The target is the small ribosomal subunit protein uS8 from Candidatus Levybacteria, or possibly one domain of it.

Its sequence is: MNYPVGDFLIRIKNAYMAGKKEVVAPSSKNILAISKILEEEGYIKKTKENKEERKIIVELSYSGRIPALSDVKLVSKPSVHEYFGKRKLMRATRAHGISVVTTNKGIMTSKKARSIGVGGELICHIS

We start from a helical minibinder of 72 residues: DEDENSIDGKRLRPPFRFLYYQMAKKGLIPGVEDPDDPEIFEKYFEEFKEKYKNASKEEIDKIMEEYYEAIQ

A model of the two together, with the target as the first chain:
Amino acid sequence: MNYPVGDFLIRIKNAYMAGKKEVVAPSSKNILAISKILEEEGYIKKTKENKEERKIIVELSYSGRIPALSDVKLVSKPSVHEYFGKRKLMRATRAHGISVVTTNKGIMTSKKARSIGVGGELICHIS
Amino acid sequence: DEDENSIDGKRLRPPFRFLYYQMAKKGLIPGVEDPDDPEIFEKYFEEFKEKYKNASKEEIDKIMEEYYEAIQ
Repeated sequence: MNYPVGDFLIRIKNAYMAGKKEVVAPSSKNILAISKILEEEGYIKKTKENKEERKIIVELSYSGRIPALSDVKLVSKPSVHEYFGKRKLMRATRAHGISVVTTNKGIMTSKKARSIGVGGELICHIS
Repeated sequence: DEDENSIDGKRLRPPFRFLYYQMAKKGLIPGVEDPDDPEIFEKYFEEFKEKYKNASKEEIDKIMEEYYEAIQ
């Protein structure tokens, strides 16, 4: 089943579990947007784009041996799409980590979606 | 990106916040109950950050390592 966003997120999780320094992934609008959110929130160190090869290079972040990202929980799947209104997104908010949503205004954290008053499809929880 | 020196900077948020949550969940942080309630957790985590606001990078790294070992 083709799920590039989910595959990207799992690739990041697996790379952290293996102690890797970098992840190379196909570049796309959605993958770049998610990678930038991870960078902004501190879950990865840096996103580099190789436009010529249509790849991104994700530099992973550790504090000593402790990975910056401990878990990815995928919520949406290619065959199942559930819209979350802003109240439902608020109830899905966890005490720790972030949640990523797709909205008509782009991919963003659930916290940002709530602050600008939009709902969307919940993609994942990151911690 | 340049590192921030504050405990609330990028260096400290994801792994430190997660480790603190796991410690609280396991009952290893005295006085912290119900860490799955976001308002309660945020209050306790803010108090914890205030306690260590002047801690050195080395002191924070040591705490993180201790927490990491404790939750294994």

The site on the target takes in the acidic helix end E39 to E41, the adjoining G42 and Y43, a loop from S61 to L69, a second loop from R94 to G97, and the strand residues S70 and S127. Every structure and every change in binding here is computed; none is measured. We compare each mutant with the parent, meaning the best design so far. Replacements are always in the binder.

## M64Y

M64, in helix 3, rests against the target's I66. Put simply, M64Y is predicted to make the binder stick less tightly. The mutant has no reliable pose, so we can only guess that the ring fits poorly. We keep methionine.

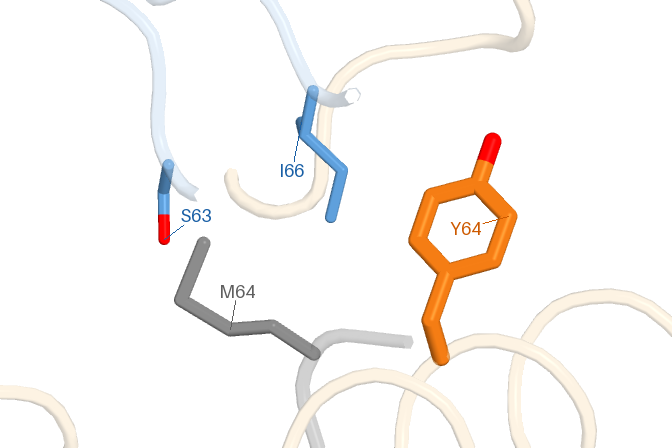
M64Y near target S63 and I66, with the old side chain gray, the new one orange and target residues blue. Each close-up shows one of several predicted models, with close polar atoms joined by dashes; the description keeps to bonds found in a majority of the models.

## P14Q/P15I

In helix 1, P14 lies against target G42 and Y43, and P15 against target A68. Here's what replacing both does: it raises predicted affinity, giving us a new parent.

Q14 hydrogen-bonds to the target's Y43 and E41 backbone, while I15 spreads over target Y62, S63, I66 and A68. The pose shifts: binder K10 gains a salt bridge to target E41, and binder F18 leaves target H96 and S127. Hydrogen bonds that proline cannot donate and broader packing could both help, but we cannot divide the credit.

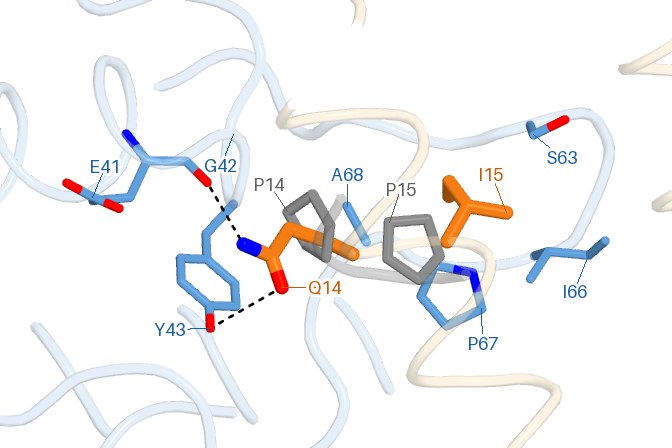
P14Q/P15I with target E41 to Y43, S63 and I66 to A68.

## P38V

P38, in helix 2, sits against target A95. With P38V, modelled engagement of the target is reduced. Valine reaches target R94, A95 and H96, but across the interface binder R11 loses its contacts with target G42 and K45. Proline's rigid ring may position the binder better, and it stays.

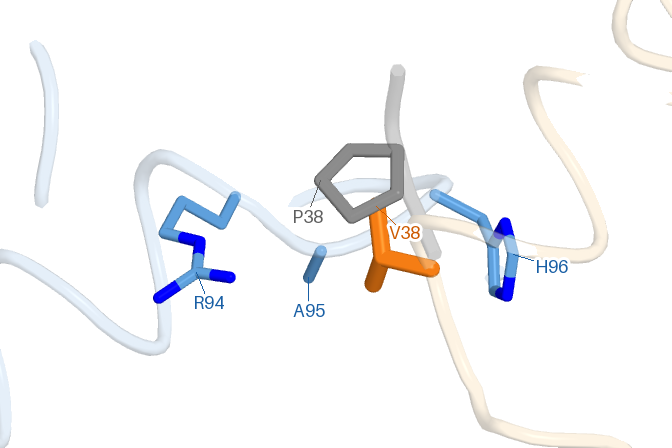
P38V beside target R94, A95 and H96.

## Q14N/F18Y

Both positions are in helix 1. Q14 hydrogen-bonds to the target's Y43 and E41 backbone, and F18 now lies on target I66, P67 and S70. The predicted consequence of Q14N/F18Y is greatly strengthened binding, and this becomes the parent.

N14 bonds to the backbone of both target E41 and G42, while Y18 keeps the same packing partners. Binder R11 gains hydrogen bonds to target S61 and Y62, and binder R17 to target H96. The shorter amide may seat the helix more snugly, though neither replacement is tested alone.

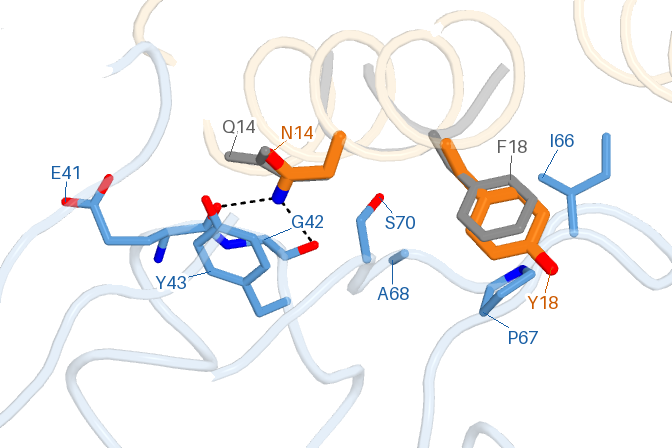
Q14N/F18Y with target E41 to Y43, I66 to A68 and S70.

## I7H/K10H

Early in helix 1, I7 touches target E40, and K10 both packs and forms a salt bridge with target E41. Carrying I7H/K10H, the modelled complex appears about as stable as the parent, which we retain.

H7 hydrogen-bonds to the target's E39 backbone, and H10 still leans on target E41. Either the salt bridge matters little or the new contacts make up for it.

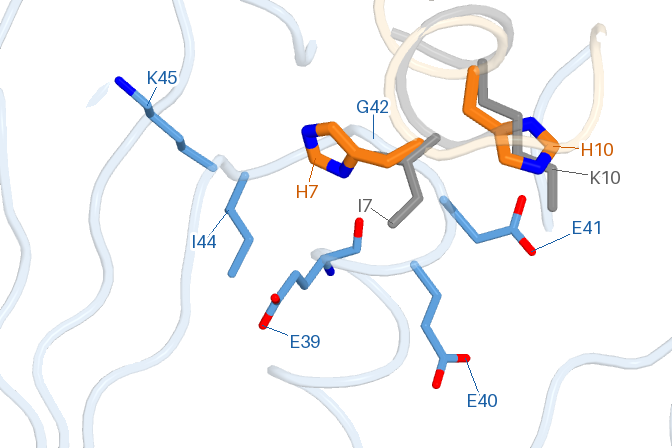
I7H/K10H beside target E39 to G42, I44 and K45.

## I15K

I15, in helix 1, covers target S63, I66 and A68. Put simply, with I15K the binder is expected to stick much as before. Lysine keeps that packing and hydrogen-bonds to target S61, S63 and the Y62 backbone, while binder R11 loses its bonds to that loop. This looks like an even trade, and isoleucine stays.

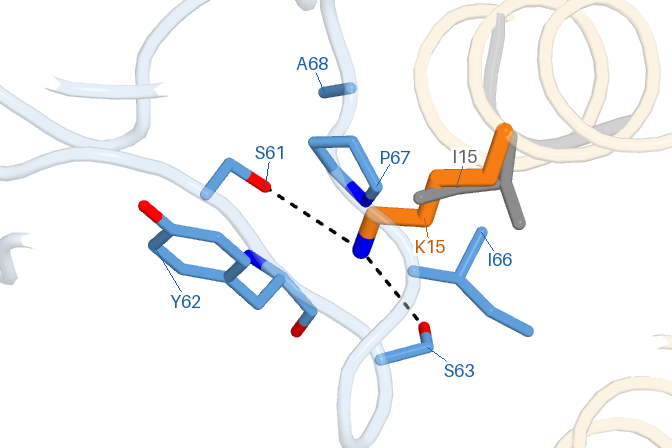
I15K with target S61 to S63 and I66 to A68.

## N14F/P38L

N14, in helix 1, bonds to the backbone of target E41 and G42, and P38, in helix 2, touches target H96. Together, these replacements sharply lower predicted affinity, and we discard them.

No dependable pose emerges. Phenylalanine cannot make asparagine's side-chain hydrogen bonds, but losing the proline may also contribute.

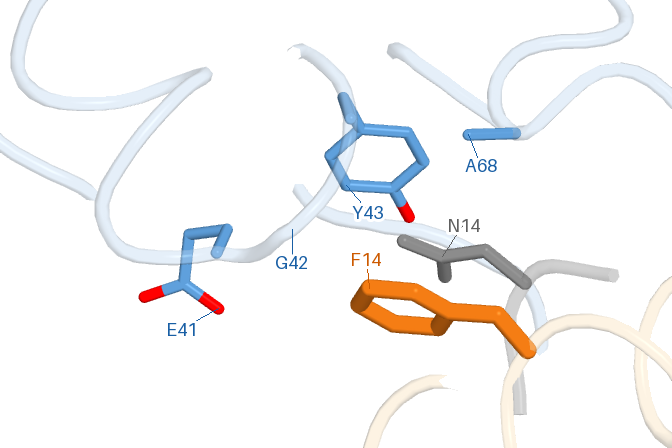
N14F near target E41, G42, Y43 and A68.

## Y21Q/Y68E

Y21, in helix 1, packs against target S70 and H96 and hydrogen-bonds to the latter. Y68, in helix 3, lies on target R65 and I66. With Y21Q/Y68E, computed engagement falls, so both tyrosines stay.

Q21 only grazes target S70. E68 forms a salt bridge with target R65, but binder E65 loses its own. We seem to give up aromatic packing merely to exchange one ion pair for another.

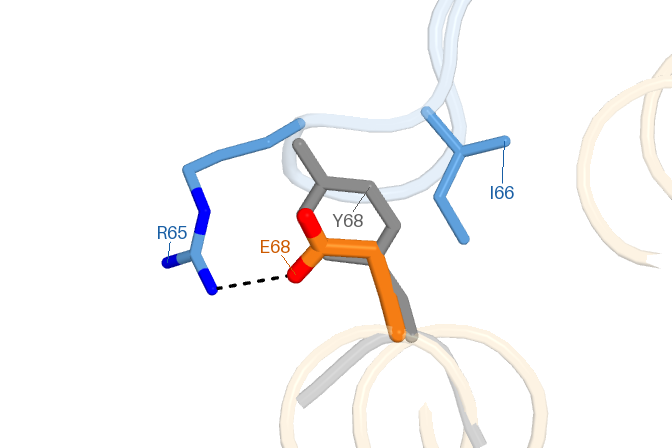
Y68E beside target R65 and I66.

## R11L/R17L

In helix 1, R11 hydrogen-bonds to target S61 and the Y62 backbone, while R17 bonds to target H96 and packs on it and S127. The predicted consequence of R11L/R17L is roughly preserved binding, and the parent stands.

L11 makes only glancing contact, but L17 keeps the packing on target H96 and S127. Apparently the arginines' hydrogen bonds are dispensable, and nonpolar bulk may suffice at 17.

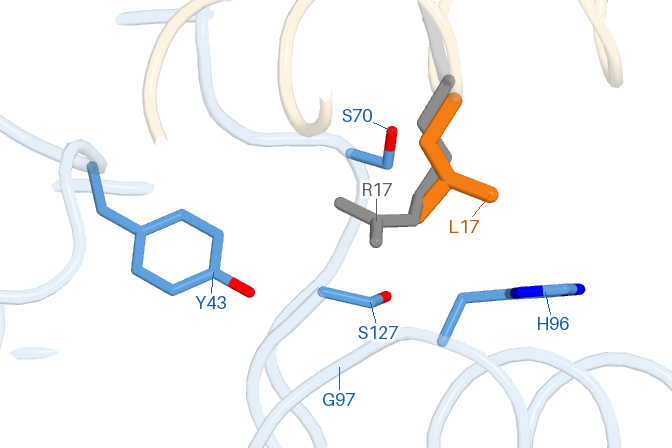
R17L with target Y43, S70, H96, G97 and S127.

## K10G

We return to K10 in helix 1, with its packing and salt bridge against target E41. Carrying K10G, the modelled complex appears less stable, so lysine stays.

Glycine scarcely reaches target E41 and G42. Since histidine was tolerated in I7H/K10H, the cost probably comes from lost packing or a floppier helix more than from lost charge.

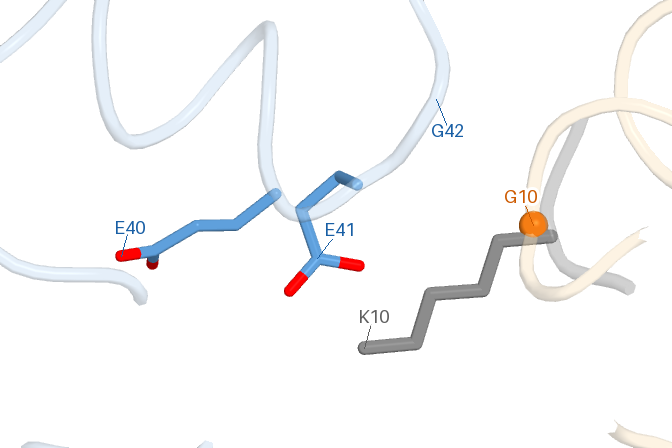
K10G near target E40, E41 and G42.

## M64L

In the current parent, M64 of helix 3 only brushes target I66. Put simply, M64L is predicted to make the binder stick more tightly, and we carry it forward.

Leucine just skims target S63 and I66, so contacts do not explain the gain. A less flexible aliphatic side chain may help steady the binder.

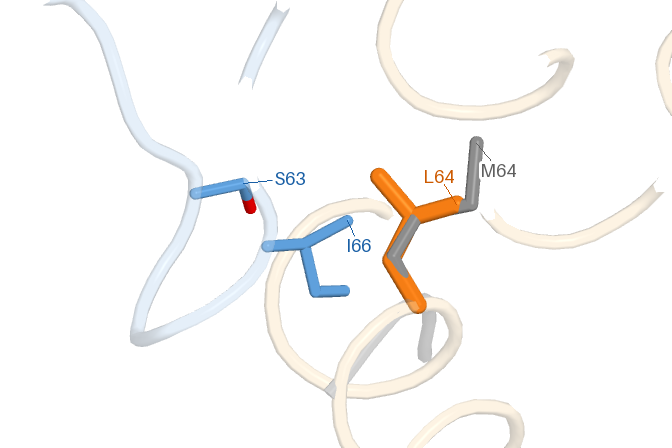
M64L near target S63 and I66.

## L64H

Next we replace that same helix 3 leucine, with its faint contacts to target S63 and I66. Here's what L64H does: it lowers predicted affinity by a large margin, so we keep leucine.

Histidine gains a hydrogen bond to target S63, but binder R11 loses its bonds to target S61 and Y62, and binder I15 slips off Y62. As with tyrosine, a polar ring seems to suit this spot poorly.

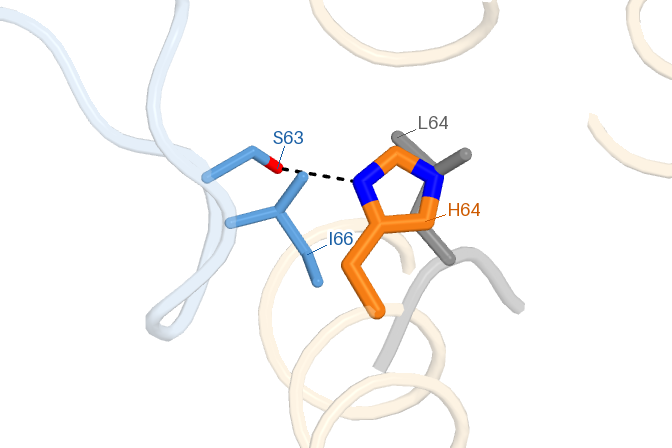
L64H beside target S63 and I66.

## R17S/P38S

R17, in helix 1, packs against target H96 and S127 and bonds to the H96 backbone. P38, in helix 2, touches target A95 and H96. With R17S/P38S, modelled engagement is reduced, and the parent is unchanged.

S17 hardly meets the target, and S38 retains only target A95. Serines probably leave too little surface against target H96, though either could be responsible.

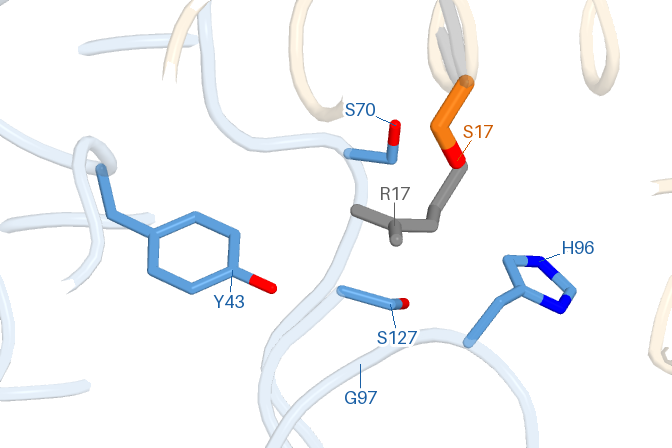
R17S with target Y43, S70, H96, G97 and S127.

## K10M/Y21R

In helix 1, K10 pairs with target E41, and Y21 sits on target S70 and H96. The predicted consequence of K10M/Y21R is weakened binding, so neither is kept.

M10 preserves the packing without the salt bridge. R21 loses the tyrosine's contacts and brings positive charge near target R94. That makes R21 the likelier culprit, although the pair cannot prove it.

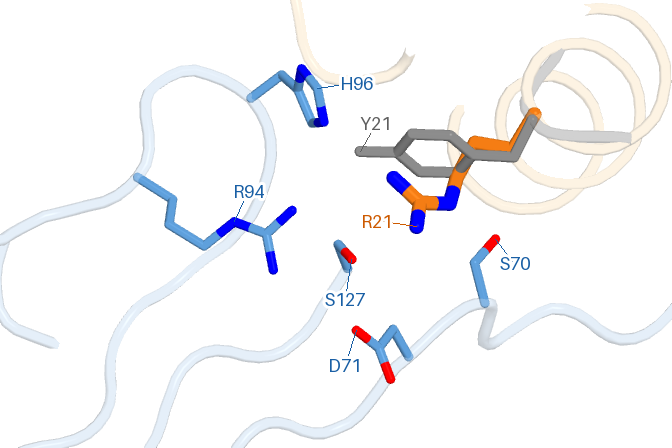
Y21R with target S70, D71, R94, H96 and S127.

## L19Q/F41Y

L19, in helix 1, rests on target I66, and F41, in helix 2, on target H96. Carrying L19Q/F41Y, the computed complex appears less stable, and we set it aside.

Q19 is left with a marginal contact, and Y41 moves to target A95. Binder N14 also loses its bond to target G42. Added polarity at either position may unsettle the fit.

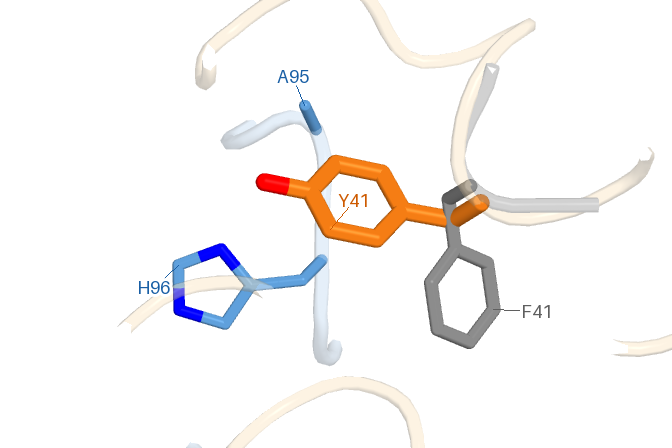
F41Y near target A95 and H96, with the old binder laid onto the new pose.

## L19E

Now L19, the helix 1 neighbor of target I66, changes alone. Put simply, L19E is predicted to make the binder stick far less tightly, so leucine stays.

Glutamate makes little contact with target I66, and binder N14 and I15 lose packing on target A68 and Y62, respectively. A charge is probably costly beside this nonpolar residue, and the glutamine result fits the same preference.

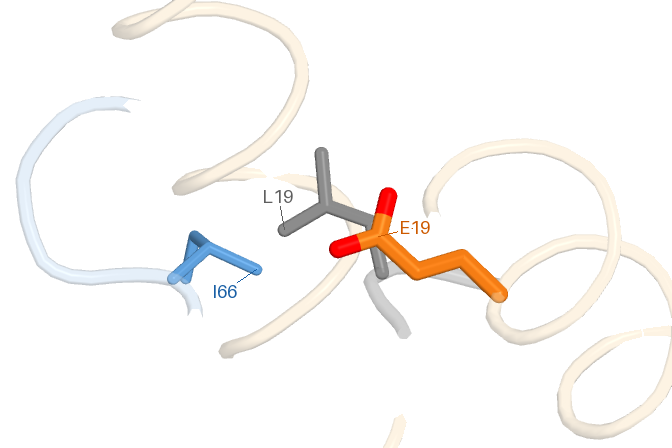
L19E beside target I66.

## E69Q

E69, in helix 3, forms a salt bridge with target R65. E69Q leaves predicted affinity about the same, and we keep the parent. Glutamine finds no lasting contact, so this bridge seems to add little, perhaps because binder E65 also pairs with that arginine.

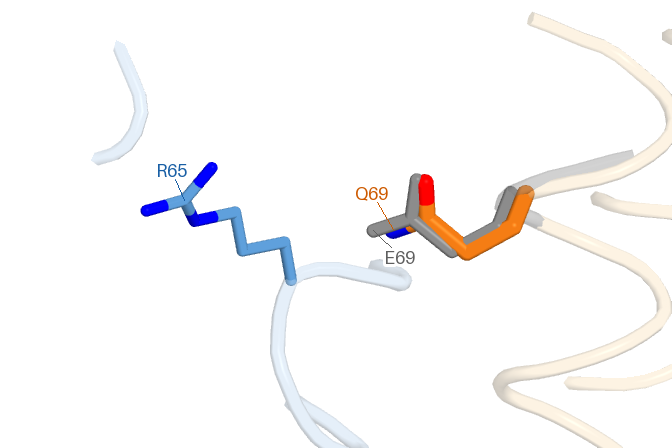
E69Q near target R65.

## What the predictions favor

The best design carries P14N/P15I/F18Y/M64L, and is predicted to bind far better than the start, with a confidently modelled interface.

Its sequence is: DEDENSIDGKRLRNIFRYLYYQMAKKGLIPGVEDPDDPEIFEKYFEEFKEKYKNASKEEIDKILEEYYEAIQ

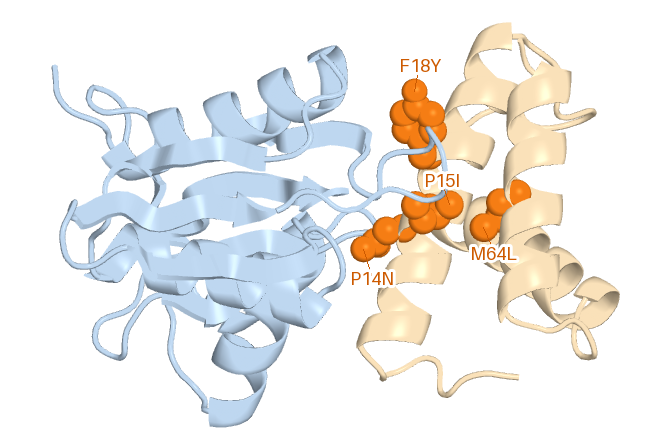
The final complex, with the target pale blue, the binder pale orange and side chains that differ from the start as orange spheres.

Helix 1 carries most of the interface. The predictions favor a short amide at binder position 14, bonding to the backbone of target E41 and G42, together with tyrosine at 18 over target I66, P67 and S70. Position 15 takes isoleucine or lysine, either able to lie along the target's S63 to A68 loop. Position 10 seems to need a side chain against target E41.

Around target H96, the predictions favor bulk at binder position 17, tyrosine at 21, proline at 38 and phenylalanine at 41, though much of that evidence comes from paired replacements. Near target I66, they favor leucine at binder positions 19 and 64, with tyrosine retained at 68. The charges at binder positions 11, 17 and 69 appear negotiable.

They argue against glycine at binder position 10, acid at 19, polar rings at 64 and, more tentatively, an aromatic at 14 or positive charge near target R94. Above all, a new hydrogen bond or salt bridge seems a poor bargain when it costs packing.